Shaping a minibinder against a Ferrovibrio DUF5666 protein

We start with a 64-residue minibinder that lays its helix across a DUF5666 domain-containing protein from Ferrovibrio. Every structure and binding outcome here is a computed prediction, and none comes from an experiment.

Here is the target: MALLSGGALFSGGVLAHHGWGSYDSNTVLTLDGTVAEIDPNNPHGELKLKTADKLWIVTLSPPSRMAARGKPLSEIKVGDKVVAVGYPSRSRPDEMRAERVTHNGFTVELR

And here is the starting design: MEIYTYGDYYVYIEEANGKRYFVFVDKNGKKYYMEYESYKVKENVSDDLKADYEDFAYMVKAQQ

The two are predicted to dock like this:
């Protein structure tokens, strides 16, 4: 007669498969662009960043971790300039995961 | 006790001797212990896994 209730972080079900090992650390991307879209409700924060070449999906850290490290995701707005340094997805050519992001002269570390 | 699932892993919070730990359990059932306040992982794990576990810990805390 034991009832178990578990909380699940929503897109967290695929997080382990999208850990840092899902990104090619032999290739470093530096993306300088303009924020087209922000998803603060994804358990990982996410930006769509318009660069000269294309629109990138930029995977961040959780918003609470970004805040703890000095750059709350809420400070970044659509239209802002952002530089993201990180690694391309091994499976999705338009995605990268940032190890750090610079916005308004402040660089937040995301690893 | 609440259990949070992330792909092949799950995590819960365990309390012992007045200290809280995140307990990460991989697909093989192996447990990794992270101090709740410092995020320090007791076991030797790769830098990638340590960073991923810290992300999970922040997500779990946001649910508290």
């Amino acid at each position: 007669m034991a009832l178990l209730s578990g909380g699940a972080l929503f897109s967290g079900g695929v997080l382990a498969h999208h850990g840092w090992g899902s990104y090619d650390s032999n290739t470093v991307l530096t993306l300088d662009g303009t924020v087209a879209e922000i998803d603060p409700n994804n358990p990982h924060g996410e930006l769509k960043l318009k660069t000269a070449d294309k629109l990138w999906i930029v995977t961040l850290s959780p918003p609470s971790r970004m805040a703890a490290r000095g750059k709350p995701l809420s400070e970044i707005k659509v239209g802002d300039k952002v530089v993201a340094v990180g690694y391309p997805s091994r499976s999705r050519p338009d995605e990268m995961r940032a190890e750090r992001v610079t916005h308004n002269g402040f660089t937040v570390e995301l690893r | 006790m609440e259990i949070y699932t992330y792909g092949d892993y799950y995590v819960y919070i365990e309390e012992a001797n007045g200290k809280r730990y995140f307990v990460f359990v991989d697909k093989n059932g192996k447990k990794y212990y992270m101090e709740y306040e410092s995020y320090k992982v007791k076991e030797n794990v790769s830098d990638d896994l340590k960073a991923d576990y810290e992300d999970f810990a922040y997500m779990v805390k946001a649910q508290q």

Along the binder's helix, Asp48 and Asp52 rest against target Trp20, and Ala51 against target Arg111. Binder Asp52, Glu54 and Asp55 form salt bridges among the target's Arg65, Arg69 and Arg97. Farther along, Tyr58, Phe56 and Met59 add packing, and the binder's first strand also reaches the target. This design is our current lead.

In trial 1, the predicted interface for T5K+D48N is about equal to that of the current lead, which stays. Binder Asn48 still packs against target Trp20 and adds a hydrogen bond to Arg111, while position 5 only grazes the target either way. The added bond brings no evident gain.

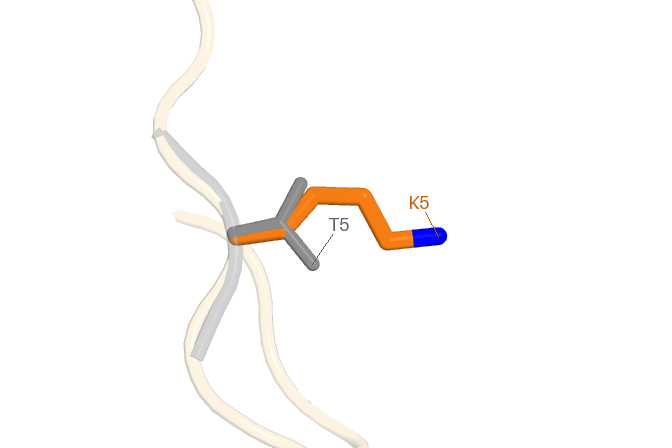
T5K, with the old binder overlaid on the new pose, old side chain gray and new orange, and no target residue (otherwise blue) near enough to draw. In every panel, a dashed line is a polar contact in that particular model; the text goes by what most predictions agree on, which may be fewer bonds.

Here's the deal with trial 2, E2K+Y58L: it is predicted to bind far worse. Binder Glu2 has no steady contact, whereas Tyr58 lies against target Ser64, Arg65 and Ala68. The variant has no reliable pose, but losing that broad ring is the likelier cause.

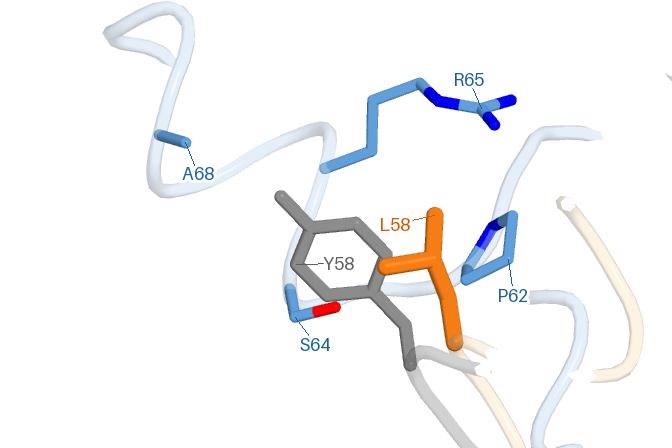
Y58L beside target Pro62, Ser64, Arg65 and Ala68.

In trial 3, F56V+M59E is expected to weaken binding. Both original side chains touch target Leu15, and the methionine also covers Pro43, His44 and Pro62. Shrinking one and charging the other plausibly spoils this largely nonpolar packing, though the new arrangement is uncertain.

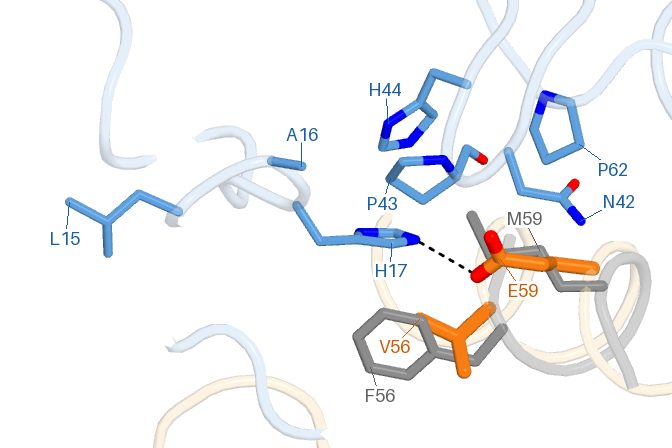
F56V+M59E near target Leu15, Pro43, His44 and Pro62.

The modelled interface for trial 4, D8E+Y58M, is far worse than the current lead's. Binder Asp8 sits in a loop without a steady partner, so suspicion falls again on Tyr58. No dependable pose emerges, but flexible methionine may be a poor substitute for a flat ring.

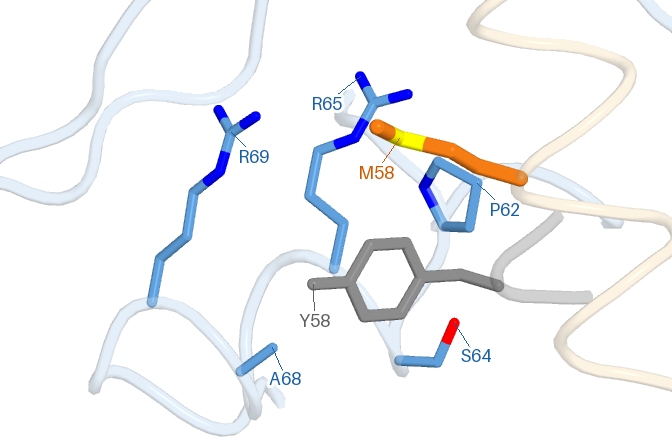
Y58M beside target Ser64, Arg65 and Ala68.

Trial 5 gives us A51G+E54S, and this variant is predicted to bind far worse. It removes the methyl touching target Arg111 and the acid pairing with Arg65 and Arg69. Both mutations could also loosen the binder's helix, and we have no trustworthy pose to inspect.

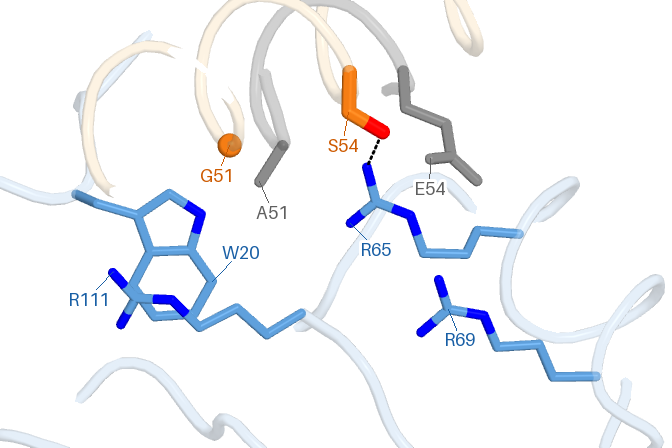
A51G+E54S among target Trp20, Arg65, Arg69 and Arg111.

In trial 6, Y6E+M59I is expected to improve binding, and it becomes the current lead. Binder Glu6 gives up tyrosine's packing on target Leu15 and just brushes Val14. Binder Ile59 keeps target Pro43 and Pro62, trading His44 for Asn42 as the pose shifts. A branched side chain may suit those prolines, but neither mutation can take the credit alone.

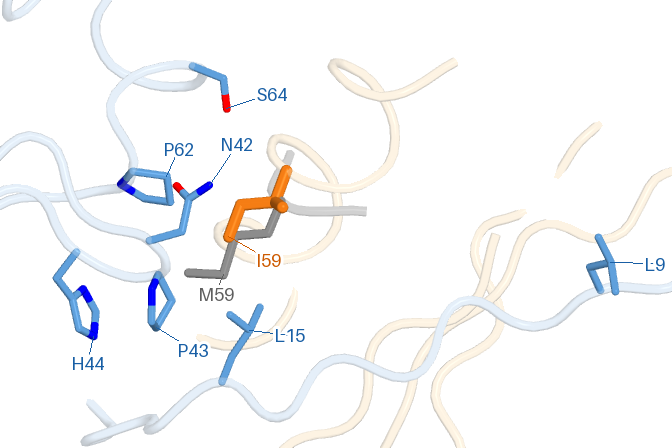
M59I among target Asn42, Pro43, His44 and Pro62.

For trial 7, I3V+A51S, the computed interface roughly matches the current lead's, so neither mutation is kept. Binder Ser51 retains target Arg111 and adds a hydrogen bond to Trp20 and a backbone hydrogen bond with Arg65. Binder position 3 stays out of contact. Again, extra bonds need not mean improvement.

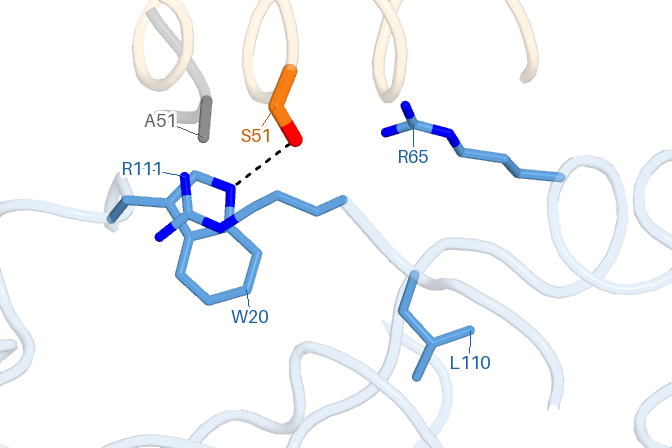
A51S near target Trp20, Arg65 and Arg111.

Here's how trial 8, A51D+Y58T, comes out: predicted binding is far worse. An acid beside target Arg111 sounds reasonable, but threonine probably cannot cover Arg65 and Ala68 as tyrosine does. The variant finds no convincing placement, and either mutation could be responsible.

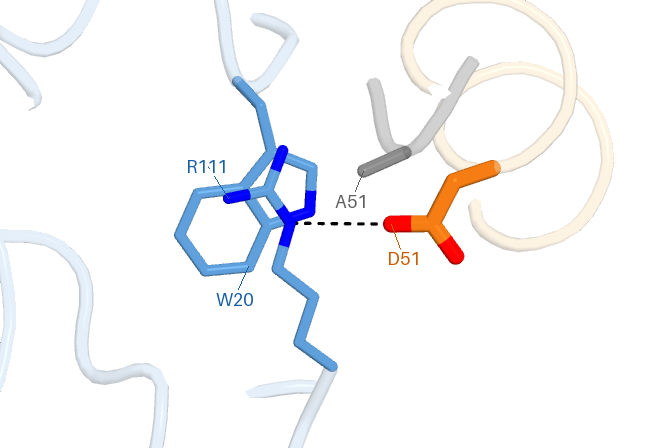
A51D beside target Trp20 and Arg111.

In trial 9, E2Y+A51G is expected to leave binding about as it is, and the current lead stands. Binder Tyr2 now skims target Gly12 and Gly13, while binder Gly51 loses the packing on target Arg111. That tolerance hints that losing the binder's Glu54 was the larger problem in trial 5.

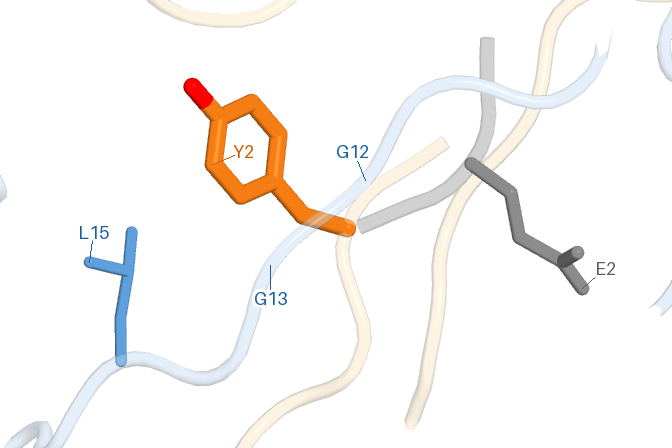
E2Y near target Gly12, Gly13 and Leu15, with the old binder overlaid on the new pose.

The interface for trial 10, E2A+E6Q+E54Q, is predicted to be worse than the current lead's. Binder Gln54 offers a hydrogen bond to target Arg65 in place of salt bridges with Arg65 and Arg69. Binder positions 2 and 6 hardly engage before or after, so the lost charge pairing is the natural suspect.

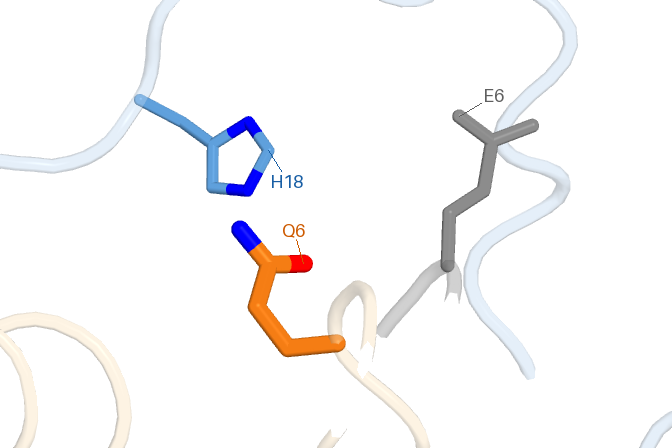
E6Q near target His18, with the old binder overlaid on the new pose.

With trial 11, I3V+D52N+I59H, the variant is modelled to bind far worse. In the current lead, Asp52 hydrogen-bonds to the backbone of target Trp20, and Ile59 sits against the target's prolines. Neutralizing the first or making the second polar could hurt, but no clear pose shows how.

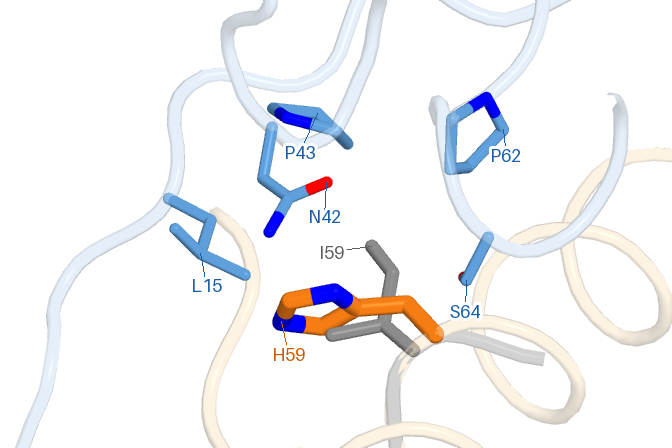
I59H near target Asn42, Pro43 and Pro62, with the variant overlaid on the earlier pose.

In trial 12, E2K+E6F+I59M is expected to weaken binding. Binder Lys2 has no steady partner, and Phe6 only brushes target Leu15 and His17. The restored methionine packs against target Pro43, His44 and Pro62. This supports the pair from trial 6 without telling us which member matters.

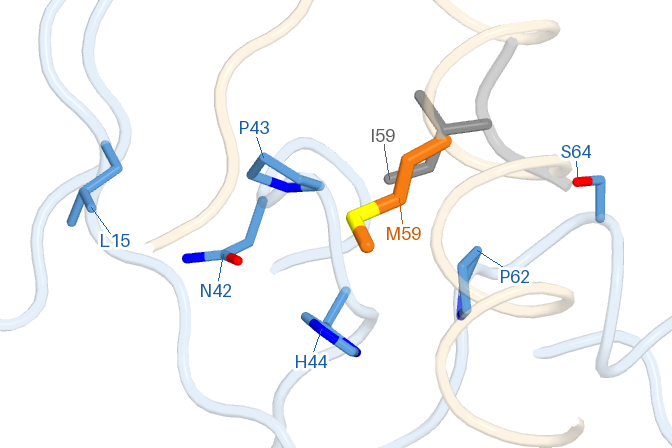
I59M among target Asn42, Pro43, His44 and Pro62.

For trial 13, E6F+N17D+D47R, the computed interface is far worse than the current lead's. Binder Glu6 and Asp47 make only glancing contacts, and Asn17 no steady one. The new arginine might repel target Arg111, but with no reliable pose, the contacts leave this unexplained.

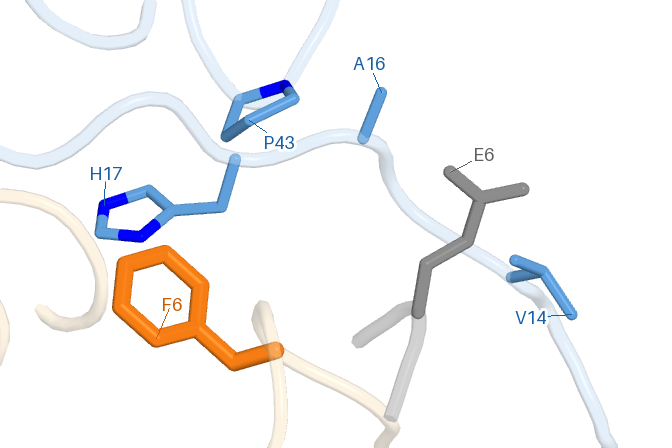
E6F near target Val14, His17 and Pro43, with the variant overlaid on the earlier pose.

So here's the deal with trial 14, E2K+T5R+A51S: it is predicted to bind far better, and it becomes the current lead. Binder Ser51 again hydrogen-bonds with target Trp20 and Arg65, and binder Asp52 gains packing against that tryptophan. Yet the same happened in trial 7 without benefit, and the binder's Lys2 and Arg5 make no steady contact. The pose shifts, and the gain belongs to the combination, with no single contact explaining it.

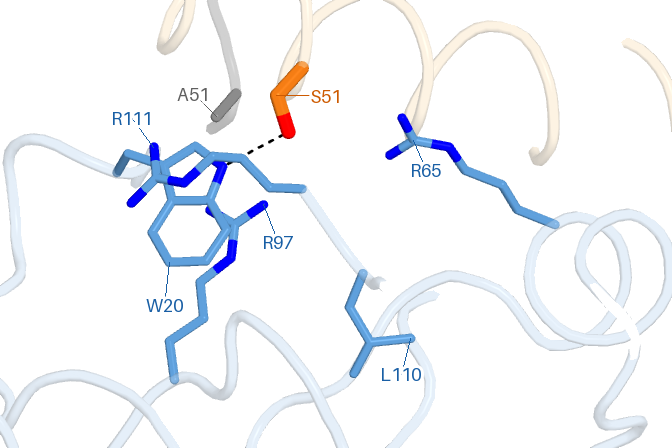
A51S among target Trp20, Arg65, Arg97 and Arg111.

In trial 15, R5M+Y10V+E54Y is expected to weaken binding greatly. Binder Tyr54 still lies against target Arg65 but cannot form salt bridges with it or Arg69, and binder Asp55 loses its hydrogen bond to target Ser61. The other mutated positions scarcely engage, suggesting that packing cannot replace the acid.

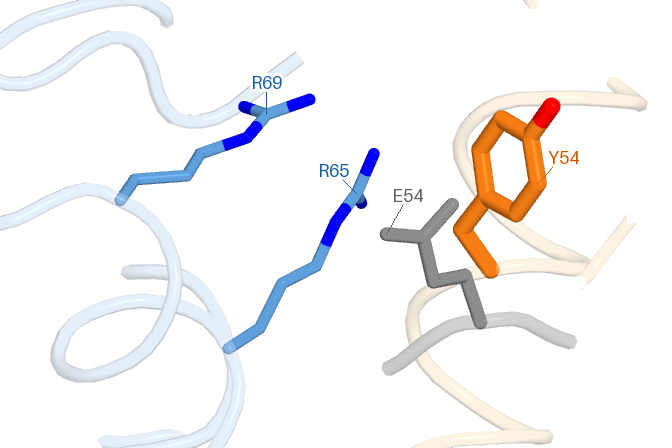
E54Y beside target Arg65 and Arg69.

The modelled interface for trial 16, M1Q+Y58D+V60L, is far worse than the current lead's. Binder Asp58 forms a salt bridge with target Arg65, but tyrosine's packing is gone and the binder sits differently. Its positions 1 and 60 stay out of contact, so here charge seems unable to replace the ring.

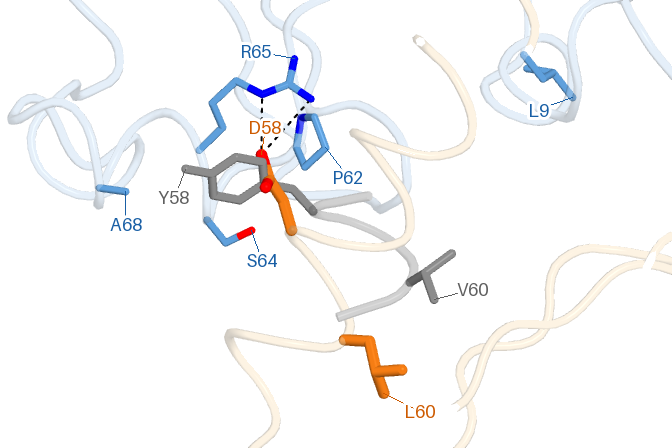
Y58D+V60L with target Pro62, Ser64, Arg65 and Ala68.

Trial 17 gives us K2S+Y58Q+A62T, and this variant is predicted to bind far worse. Of the binder residues replaced, only Tyr58 packs firmly, with Ala62 just grazing target Ser64. The new pose is uncertain, but the outcome fits the other tyrosine replacements.

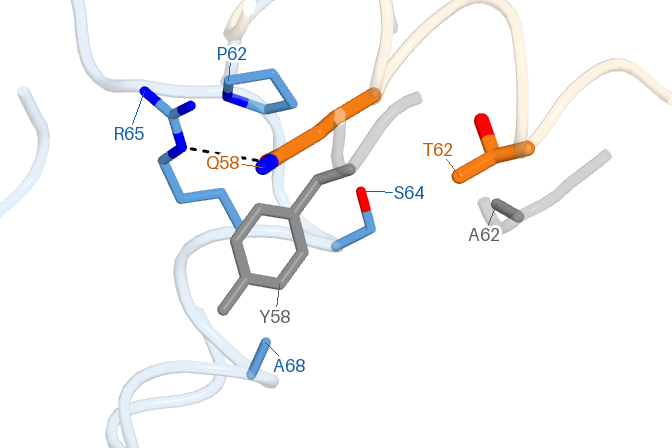
Y58Q+A62T beside target Ser64, Arg65 and Ala68.

In trial 18, R5N+E6F+S51D is expected to weaken binding sharply. Binder Asp51 gains a salt bridge with target Arg111 but forfeits serine's hydrogen bonds, and neighboring Asp52 loses its packing on target Trp20 and its bridge to Arg97. Also gone is the hydrogen bond that the current lead's Glu6 makes to target His44. The new charge pair apparently cannot repay those losses.

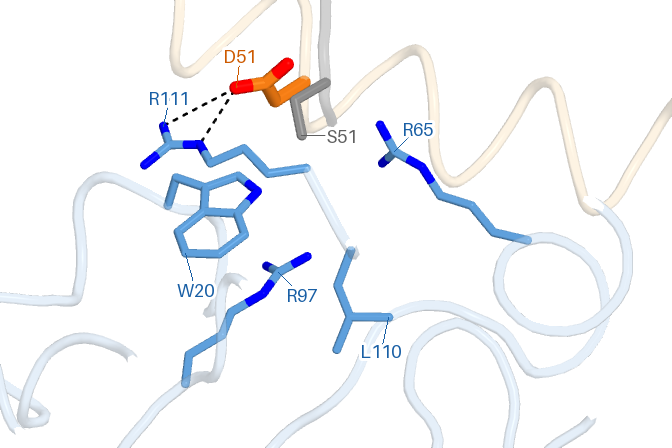
S51D among target Trp20, Arg65, Arg97 and Arg111.

For trial 19, E6Q+Y10H+V60F, the predicted interface is worse than the current lead's. Binder Gln6 loses the bond to target His44, and binder Asp55 loses its bond to target Ser61 as the pose shifts. Binder positions 10 and 60 have no steady contact, which points tentatively to position 6.

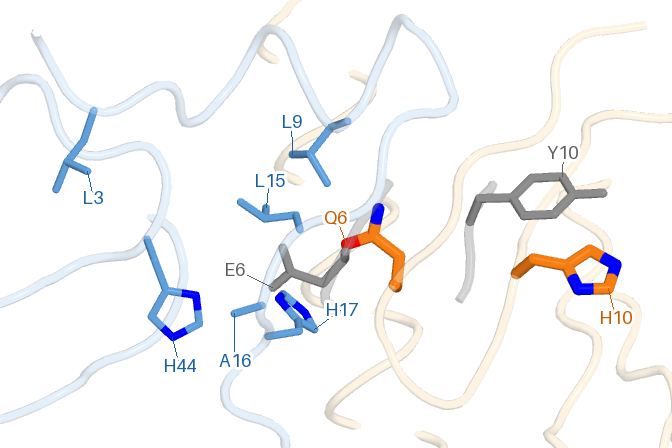
E6Q+Y10H near target Leu9, Leu15, His17 and His44.

The best design overall is therefore the one from trial 14, carrying E2K+T5R+Y6E+A51S+M59I. It has a confidently modelled interface and is predicted to bind far better than the start.

Here is its sequence: MKIYREGDYYVYIEEANGKRYFVFVDKNGKKYYMEYESYKVKENVSDDLKSDYEDFAYIVKAQQ

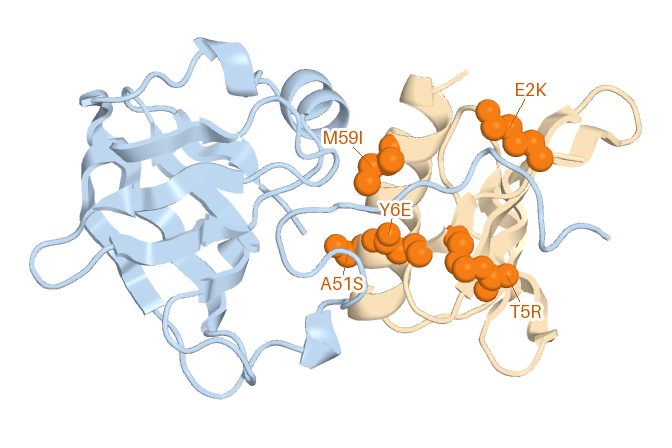
The final complex, target pale blue and binder pale orange, with side chains that differ from the start as orange spheres.

So what does this target want? The predictions favor a helix with an acidic face toward its arginines. Binder Asp48 pairs with target Arg111, Asp52 with target Arg97, Glu54 with target Arg65 and Arg69, and Asp55 with target Arg65 and Arg97. Among these acids, they favor a small, uncharged residue at 51, where serine can hydrogen-bond to target Trp20.

Beyond the acids, they favor binder Tyr58 across target Ser64, Arg65 and Ala68, and nonpolar Ile59 against target Pro43 and Pro62, together with binder Glu6 reaching target His44. They disfavor replacing the binder's Tyr58, removing the charge at 54, putting an acid at 51, or making 59 polar. Since the mutations always came in groups, each preference is an inference from the overall pattern.